The target is the DUF4180 domain-containing protein from Leptolinea.

Target sequence: MEYNIIELGNKRILECLPDGGIISCENDTLDLVGLCGGEQTEIVLLYHTNLHPDFYDLKTGLAGKVMLKLTNYQIRLAAVIPAKLVGTGRFYEMVIETNRRNDFRVYSTRDEALQWIGKL

Starting nanobody, numbered sequentially along the chain: QVQLQESGGGLVQPGGSLRLSCAASGSIFKILYAGWYRQTPGNQRELVATITSGDTIRYADSLKGRFTISRENAENTVYLQMNSLKPEDTAIYYCKYYLLLGSGTLKLYWGQGTQVTVSS

The predicted pose of the binder on its target:
């Protein structure tokens, strides 16, 4: 996963590059955990291009596995995903629920995601 | 517990080569992130190279092409191959590990450093 470290106030953020790689399994998620540990950050900002299509199909279990792994290691995730890709089905319903929490949130724009991170 | 053993440093002539190694011992499940850093007197420790369990590799821009990081999972060992060494590469070289321990705990470790001296 190719990435930048950005600073927002007193928070360090691991920002995945939009073309920096794809998370398709638990091992790819563990790689993010390693990067966060090495860079001393607990916040990941990523883009829809970093997510395998299976992430949007809840029957695959990919979204659940990714989120459980990050939560177990106290890593918060902000995902920039266009509304078209979120859709109106079961993934959308999951997003509505997770956007009520502070461990995983989905926003349409980078600026919205950074606004949420700034309030943590 | 966990111990890091650095080796391969020493005195070499300009244009020479060295291979640094950092072996981790103890109850280790996985090396999530490993890196090499270097420090000269009066300066901050600077990045040389990093590698993750997912094979994400990063080099300091000034060092790419001369230095190569690699890992051996079966031996819990990370290597730095340094070629075409110059006097300005003289420094103490430190390894840094972010480890998933056998207990399931994540922990950051620094080596004690190995001296590299490039002089005629």
């Amino acid at each position: 996963m190719e990435y930048n470290i950005i600073e927002l106030g007193n928070k360090r953020i691991l920002e995945c590059l939009p073309d920096g790689g794809i998370i398709s399994c638990e091992n790819d998620t563990l790689d993010l955990v390693g990067l966060c540990g090495g860079e001393q950050t607990e916040i990941v900002l990523l883009y829809h291009t970093n997510l395998h299509p299976d992430f949007y199909d809840l029957k695959t279990g990919l979204a659940g596995k990714v989120m459980l792994k990050l939560t177990n290691y106290q890593i918060r995730l902000a995902a920039v995903i266009p509304a078209k890709l979120v859709g109106t089905g079961r993934f959308y319903e999951m997003v509505i629920e997770t956007n009520r929490r502070n461990d995983f949130r989905v926003y349409s724009t980078r600026d919205e995601a950074l606004q949420w991170i700034g309030k943590l | 517990q966990v111990q890091l053993q650095e080796s391969g440093g020493g005195l070499v002539q300009p244009g020479g080569s060295l291979r640094l190694s950092c072996a981790a011992s103890g109850s280790i499940f996985k090396i999530l992130y490993a890196g090499w850093y270097r420090q000269t007197p009066g300066n901050q420790r600077e990045l040389v190279a990093t590698i993750t369990s997912g094979d994400t590799i990063r080099y300091a821009d000034s060092l790419k092409g001369r230095f190569t990081i690699s890992r051996e999972n079966a031996e819990n060992t990370v290597y730095l191959q340094m070629n075409s060494l110059k006097p300005e590469d003289t420094a103490i070289y430190y390894c840094k590990y972010y480890l998933l321990l056998g207990s399931g705990t994540l922990k950051l470790y620094w080596g004690q450093g190995t001296q590299v001296t490039v002089s005629s």

All structures and effects on binding described here come from computational prediction rather than laboratory measurement.

## Mutant 1: Y33F

Y33F removes the hydroxyl from binder Tyr33, a CDR1 residue lying against target Gly34, Leu35 and Gly38. The predicted outcome for binding is an improvement, and this mutant becomes the template, the design on which further replacements are made. Phe33 keeps the contacts with Leu35 and Gly38 and trades Gly34 for target Glu39. A plain aromatic ring probably suits this largely nonpolar helix face.

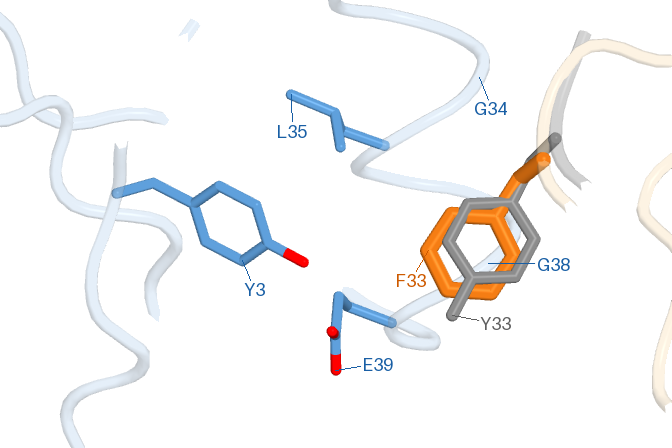
Y33F, with the old side chain in gray, the new one in orange, and target residues including Leu35, Gly38 and Glu39 in blue. In every panel, a dashed line is a polar contact in that particular model; the discussion ignores those that don't recur across predictions.

## Mutant 2: F33S+L108S

Serines replace binder Phe33, which touches target Leu35, Gly38 and Glu39, and Leu108 of CDR3, which touches target Gln40. Under F33S+L108S, predicted binding is worse. Ser33 hydrogen-bonds to the backbone of target Gly34, while Ser108 has no steady partner. Lost nonpolar contact is the likely cost, though neither replacement can be singled out.

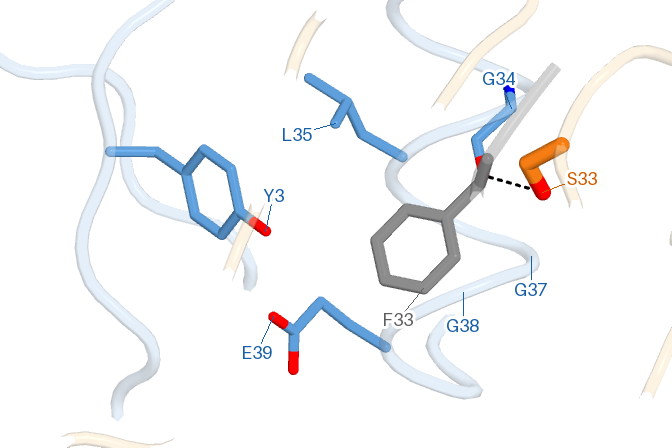
F33S beside target Gly34, Leu35, Gly38 and Glu39.

## Mutant 3: R58K

Binder Arg58, in CDR2, rests on target Tyr3 and forms a salt bridge with target Glu39. Applied to the template, R58K is roughly binding-neutral in the model and is not kept. Lys58 loses the salt bridge but stays against Tyr3 and hydrogen-bonds to its backbone, which may compensate.

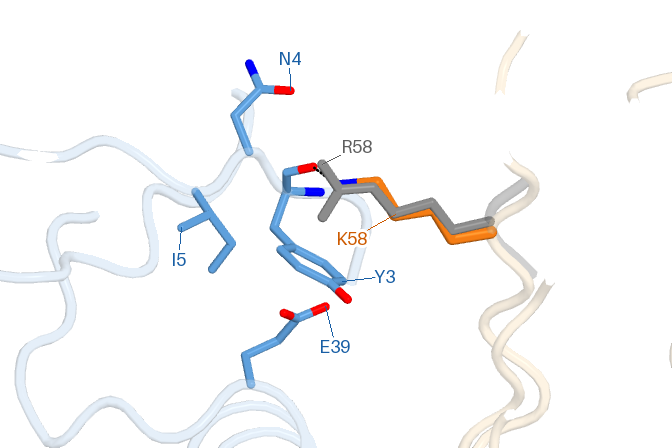
R58K near target Tyr3 and Glu39.

## Mutant 4: K96F

Binder Lys96, in CDR3, donates a hydrogen bond to the backbone of target Gly38. Owing to K96F, the modelled complex weakens greatly, and lysine stays. The mutant cannot be placed reliably on the target, so its contacts are unknown. Phenylalanine has no side-chain donor, and its rigid ring may also fit poorly where a flexible lysine lay.

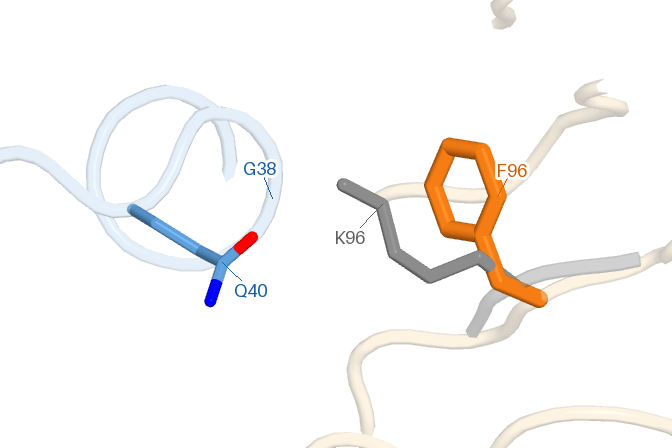
K96F laid onto the template's pose, near target Gly38 and Gln40.

## Mutant 5: Y98F

Binder Tyr98, also in CDR3, lies over target Gly34 and Gly37. The interaction made by the Y98F mutant is predicted to keep about the strength of the template, which is retained. Phe98 covers the same two glycines, suggesting that the hydroxyl contributes little.

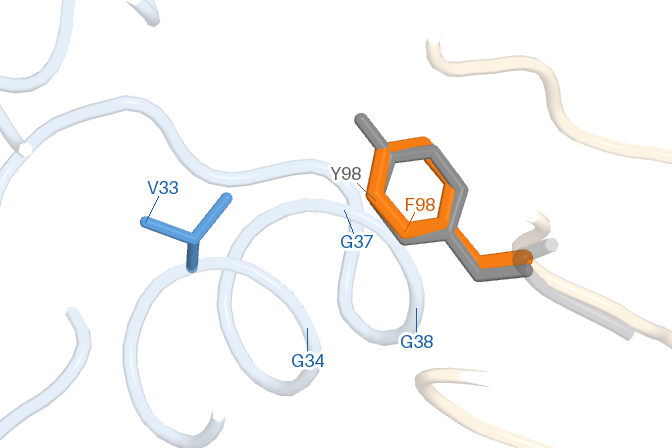
Y98F over target Gly34 and Gly37.

## Mutant 6: Y98H

Y98H puts a smaller, more polar ring where binder Tyr98 meets target Gly34 and Gly37. The computed outcome for binding is a steep decline, and the replacement is dropped. No trustworthy pose emerges to explain it. One possibility is that the ring nitrogens of histidine find no well-placed partners here.

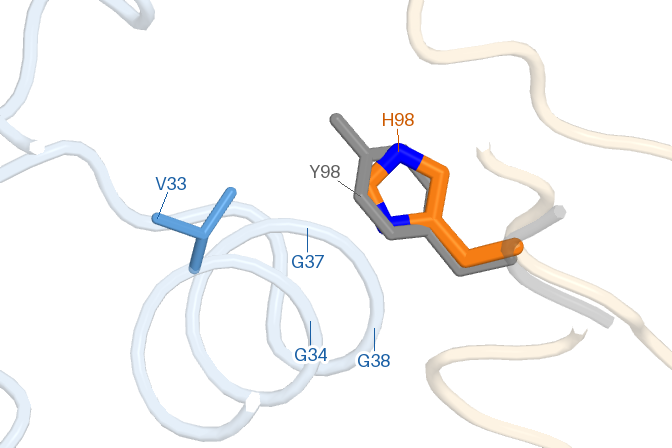
Y98H beside target Val33, Gly34, Gly37 and Gly38.

## Mutant 7: S53A+Y98V

Binder Ser53, in CDR2, hydrogen-bonds to target Asp31, while binder Tyr98 covers target Gly34 and Gly37. Under S53A+Y98V, predicted binding is better, and both replacements enter the template. Ala53 only grazes Asp31, and Val98 touches Gly37 alone. These reduced contacts do not explain the gain, which could come from either replacement or both.

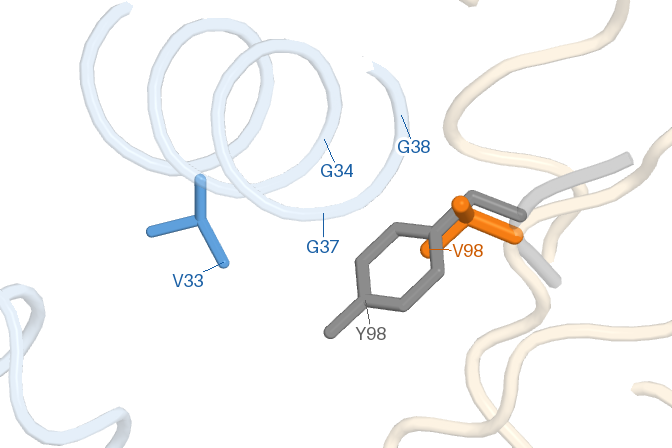
Y98V near target Gly34 and Gly37.

## Mutant 8: I31V

Binder Ile31, in CDR1, makes no persistent contact with the target. Applied to the template, I31V is predicted to be about neutral for binding and is set aside. Val31 likewise has no steady partner, so the target probably has little use for the missing methyl group.

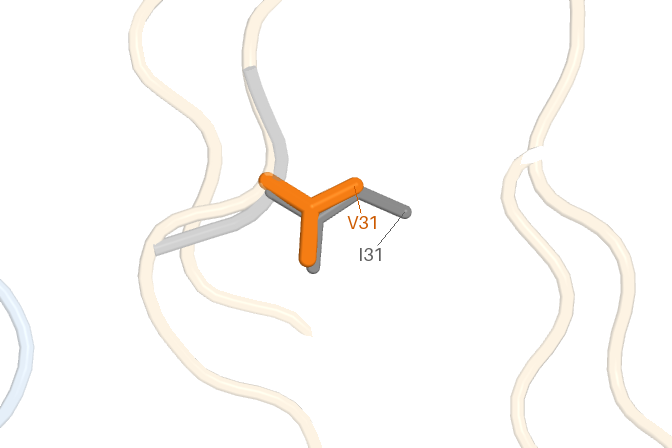
I31V, with no target residue close enough to be drawn.

## Mutant 9: V98N

Binder Val98 sits against target Gly37. With V98N, the modelled complex stays about as strong as before, and the template keeps valine. Asn98 hydrogen-bonds to the backbone of target Gly34. Among other shifts, target Asp31 gains a salt bridge with binder Lys30 and loses its hydrogen bond with binder Thr52. Gains and losses may cancel, but a compact polar residue appears acceptable here.

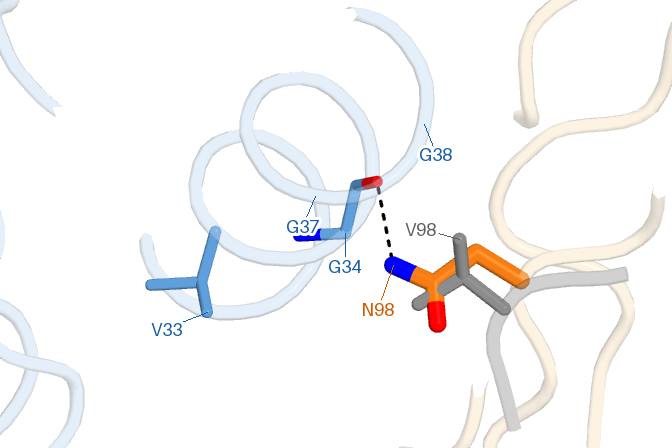
V98N beside target Gly34 and Gly37.

## Mutant 10: G54Y

Binder Gly54, in CDR2, hydrogen-bonds through its backbone to target Asp31. The interaction made by the G54Y mutant gains predicted strength, and this becomes the template. Tyr54 keeps the backbone bond, lies across target Asn27, Leu30 and Asp31, and hydrogen-bonds to Asn27. Binder Thr56 and the Ala53 backbone also gain bonds to Asp31, although binder Leu32 loses contacts. The ring probably adds buried surface while steadying the loop around the carboxylate.

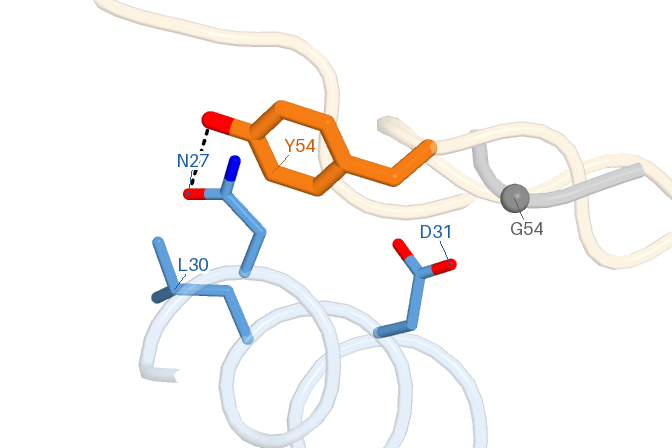
G54Y against target Asn27, Leu30 and Asp31.

## Mutant 11: R58Y

R58Y replaces binder Arg58, which here leans on and hydrogen-bonds to target Tyr3 and pairs with the charge of target Glu39. The predicted outcome for binding is a decline, so arginine stays. Tyr58 holds neither partner steadily. Since lysine is tolerated without the salt bridge, the position may chiefly need a long, flexible side chain that reaches Tyr3.

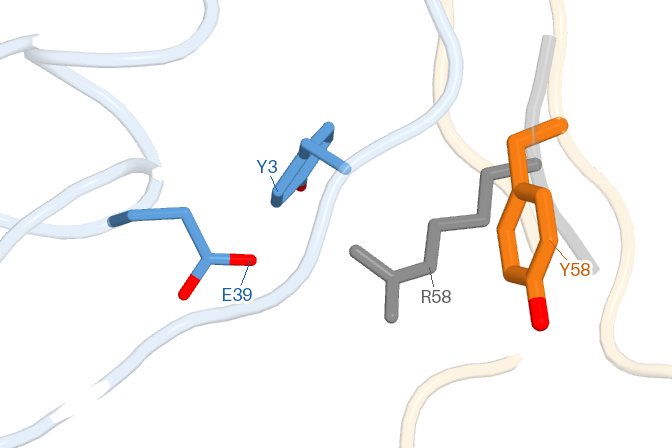
R58Y near target Tyr3 and Glu39.

## Mutant 12: L100A

Binder Leu100, in CDR3, touches target Tyr73. Under L100A, computed binding is better, and alanine joins the template. Ala100 still meets Tyr73, and binder Leu106 now reaches target Val33. Trimming the side chain may let the loop settle closer to the target.

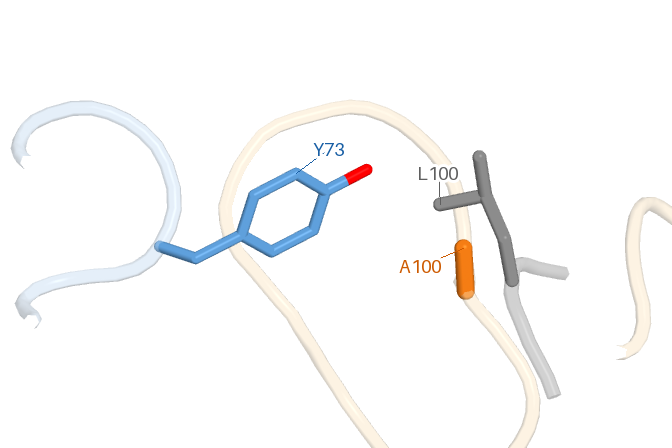
L100A beside target Tyr73.

## Mutant 13: Y54G+V98F

Binder Tyr54 spans target Asn27, Leu30 and Asp31, and binder Val98 touches target Gly37. Applied to the template, Y54G+V98F strongly disfavors predicted binding and is discarded. Gly54 retains only the backbone bond to Asp31, while Phe98 covers target Gly34 and Gly37. Binder Ala53, Ala100 and Leu106 lose their respective contacts with target Asp31, Tyr73 and Val33. Removing the tyrosine probably undoes its earlier benefit, and the bulk of Phe98 may add to the cost.

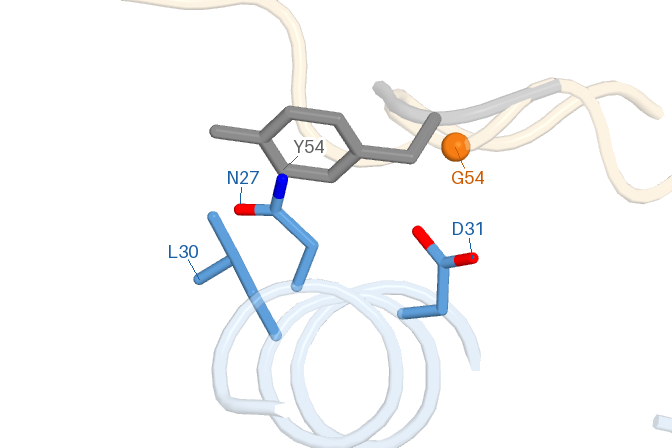
Y54G near target Asn27, Leu30 and Asp31.

## Mutant 14: V98L

V98L lengthens binder Val98 where it meets target Gly37. Owing to this replacement, the modelled complex weakens, and valine is retained. Leu98 touches target Gly34 as well as Gly37, but binder Leu106 loses target Val33. Extra bulk against these glycines may hold the rest of CDR3 away, although size alone cannot account for histidine faring so much worse than the larger rings.

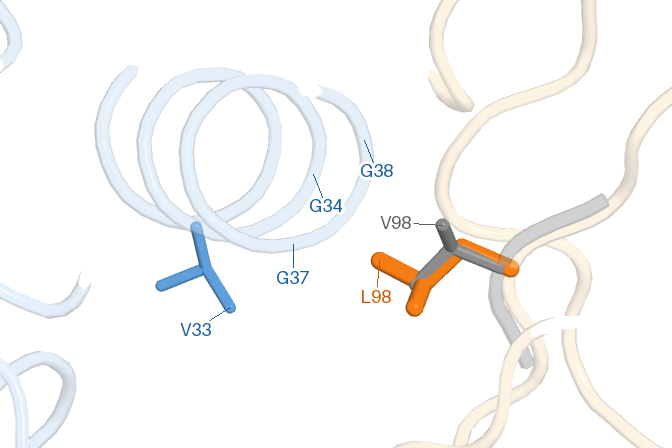
V98L beside target Val33, Gly34 and Gly37.

## Mutant 15: F33S+R58K

Binder Phe33 now covers target Gly34, Leu35 and Gly38, while binder Arg58 rests on and hydrogen-bonds to target Tyr3. The interaction made by the F33S+R58K mutant loses predicted strength against the template, which stands. Ser33 touches only Gly34, and Lys58 meets Tyr3 without a hydrogen bond. Because R58K alone is about neutral in an earlier template, the missing ring is the likelier cause.

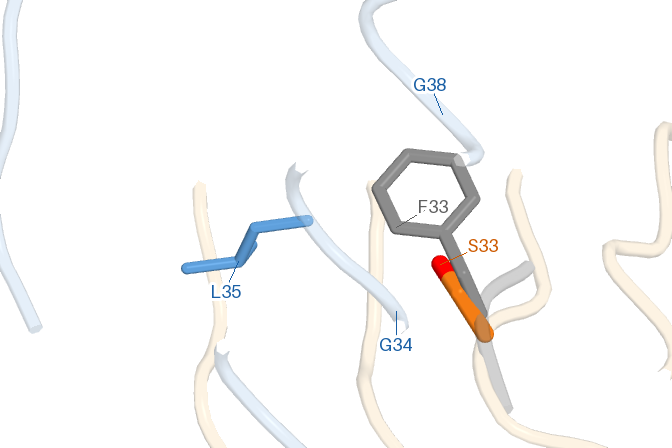
F33S over target Gly34, Leu35 and Gly38.

## Mutant 16: L32M

L32M alters binder Leu32, a CDR1 residue that only brushes target Val33 and Gly34. The expected outcome for binding is essentially no change, and leucine stays. Met32 lies against target Leu30 and Val33, but the cost of ordering a flexible side chain may offset the added contact.

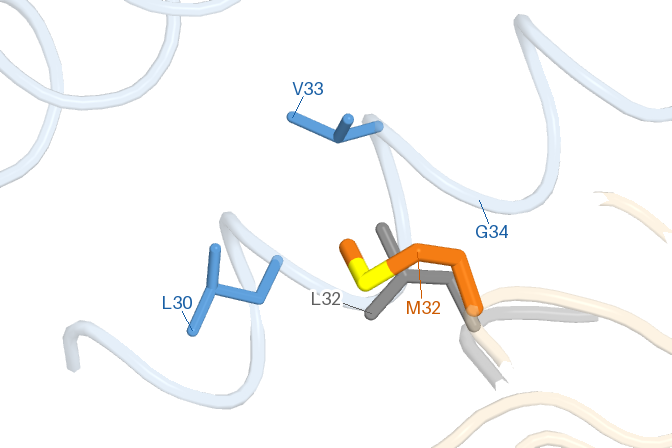
L32M near target Leu30, Val33 and Gly34.

## Mutant 17: A100G

Binder Ala100 rests against target Tyr73. Under A100G, predicted binding is largely unaffected, and the template keeps alanine. Gly100 scarcely reaches Tyr73, which suggests that the earlier gain at this position owes more to shedding bulk than to any contact made by the methyl group.

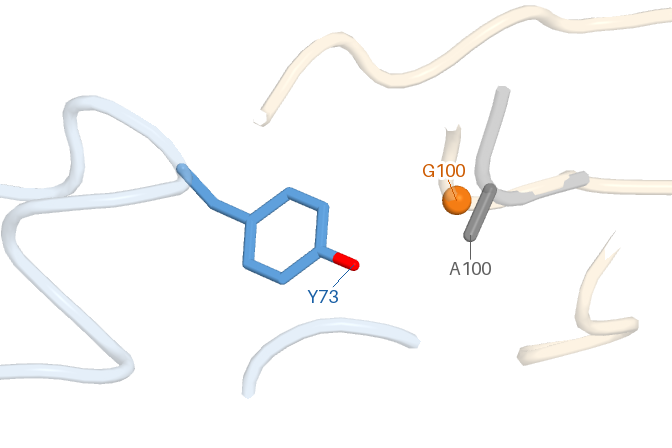
A100G beside target Tyr73.

## Mutant 18: T52S

Binder Thr52, in CDR2, hydrogen-bonds to target Asp31 and fits against both Asp31 and target Leu35. Applied to the template, T52S disfavors binding in the model and is not kept. Ser52 preserves the hydrogen bond and the Leu35 contact but loses the close fit against Asp31. Binder Tyr54, Lys96 and Ala100 also lose their packing against target Leu30, Gly38 and Tyr73, respectively, while CDR1 gains contacts. The threonine methyl may help set how the whole binder sits.

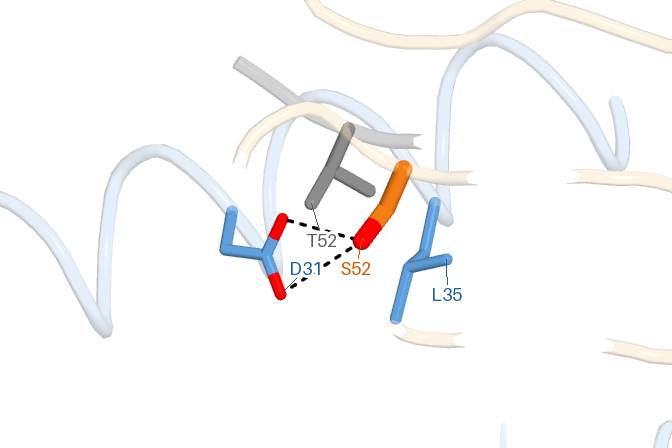
T52S near target Asp31 and Leu35.

## The final design

The best design is that of mutant 12, carrying Y33F+S53A+G54Y+Y98V+L100A. It is predicted to bind far better than the starting nanobody, and its interface is modelled with confidence.

Final sequence: QVQLQESGGGLVQPGGSLRLSCAASGSIFKILFAGWYRQTPGNQRELVATITAYDTIRYADSLKGRFTISRENAENTVYLQMNSLKPEDTAIYYCKYVLALGSGTLKLYWGQGTQVTVSS

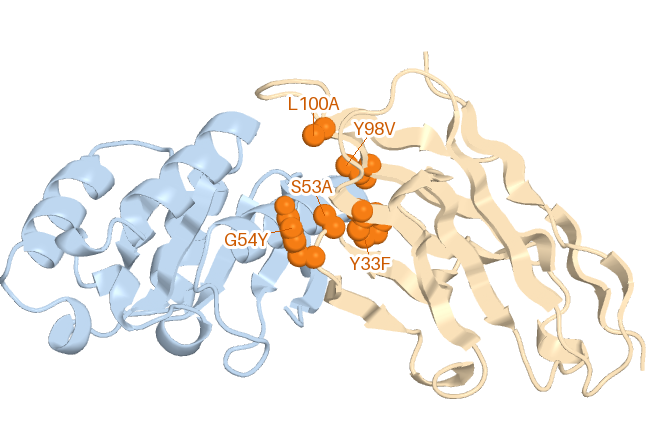
The whole final complex, with the target in pale blue, the binder in pale orange, and side chains that differ from the start as orange spheres.

The predictions favor a binder that surrounds target Asp31 with hydrogen-bond donors and covers the adjoining glycine-rich helix face with nonpolar groups. Binder Thr52, Thr56 and the backbone at positions 53 and 54 supply the donors. Aromatic rings provide much of the cover, with Phe33 over target Gly34, Leu35 and Gly38, and Tyr54 over target Asn27 and Leu30. Long basic side chains suit binder position 58, which reaches target Tyr3, and position 96, which bonds to the backbone of target Gly38.

In CDR3, the predictions favor compact residues: valine or asparagine at 98, and alanine or glycine at 100. Alongside them, binder Leu106 meets target Val33 and Tyr73, and binder Leu108 meets target Gln40. They disfavor tyrosine at binder position 58, phenylalanine at 96, histidine or leucine at 98, serine at 52 and glycine at 54. Serine at 33 also appears unfavorable, although it is tested only in double mutants.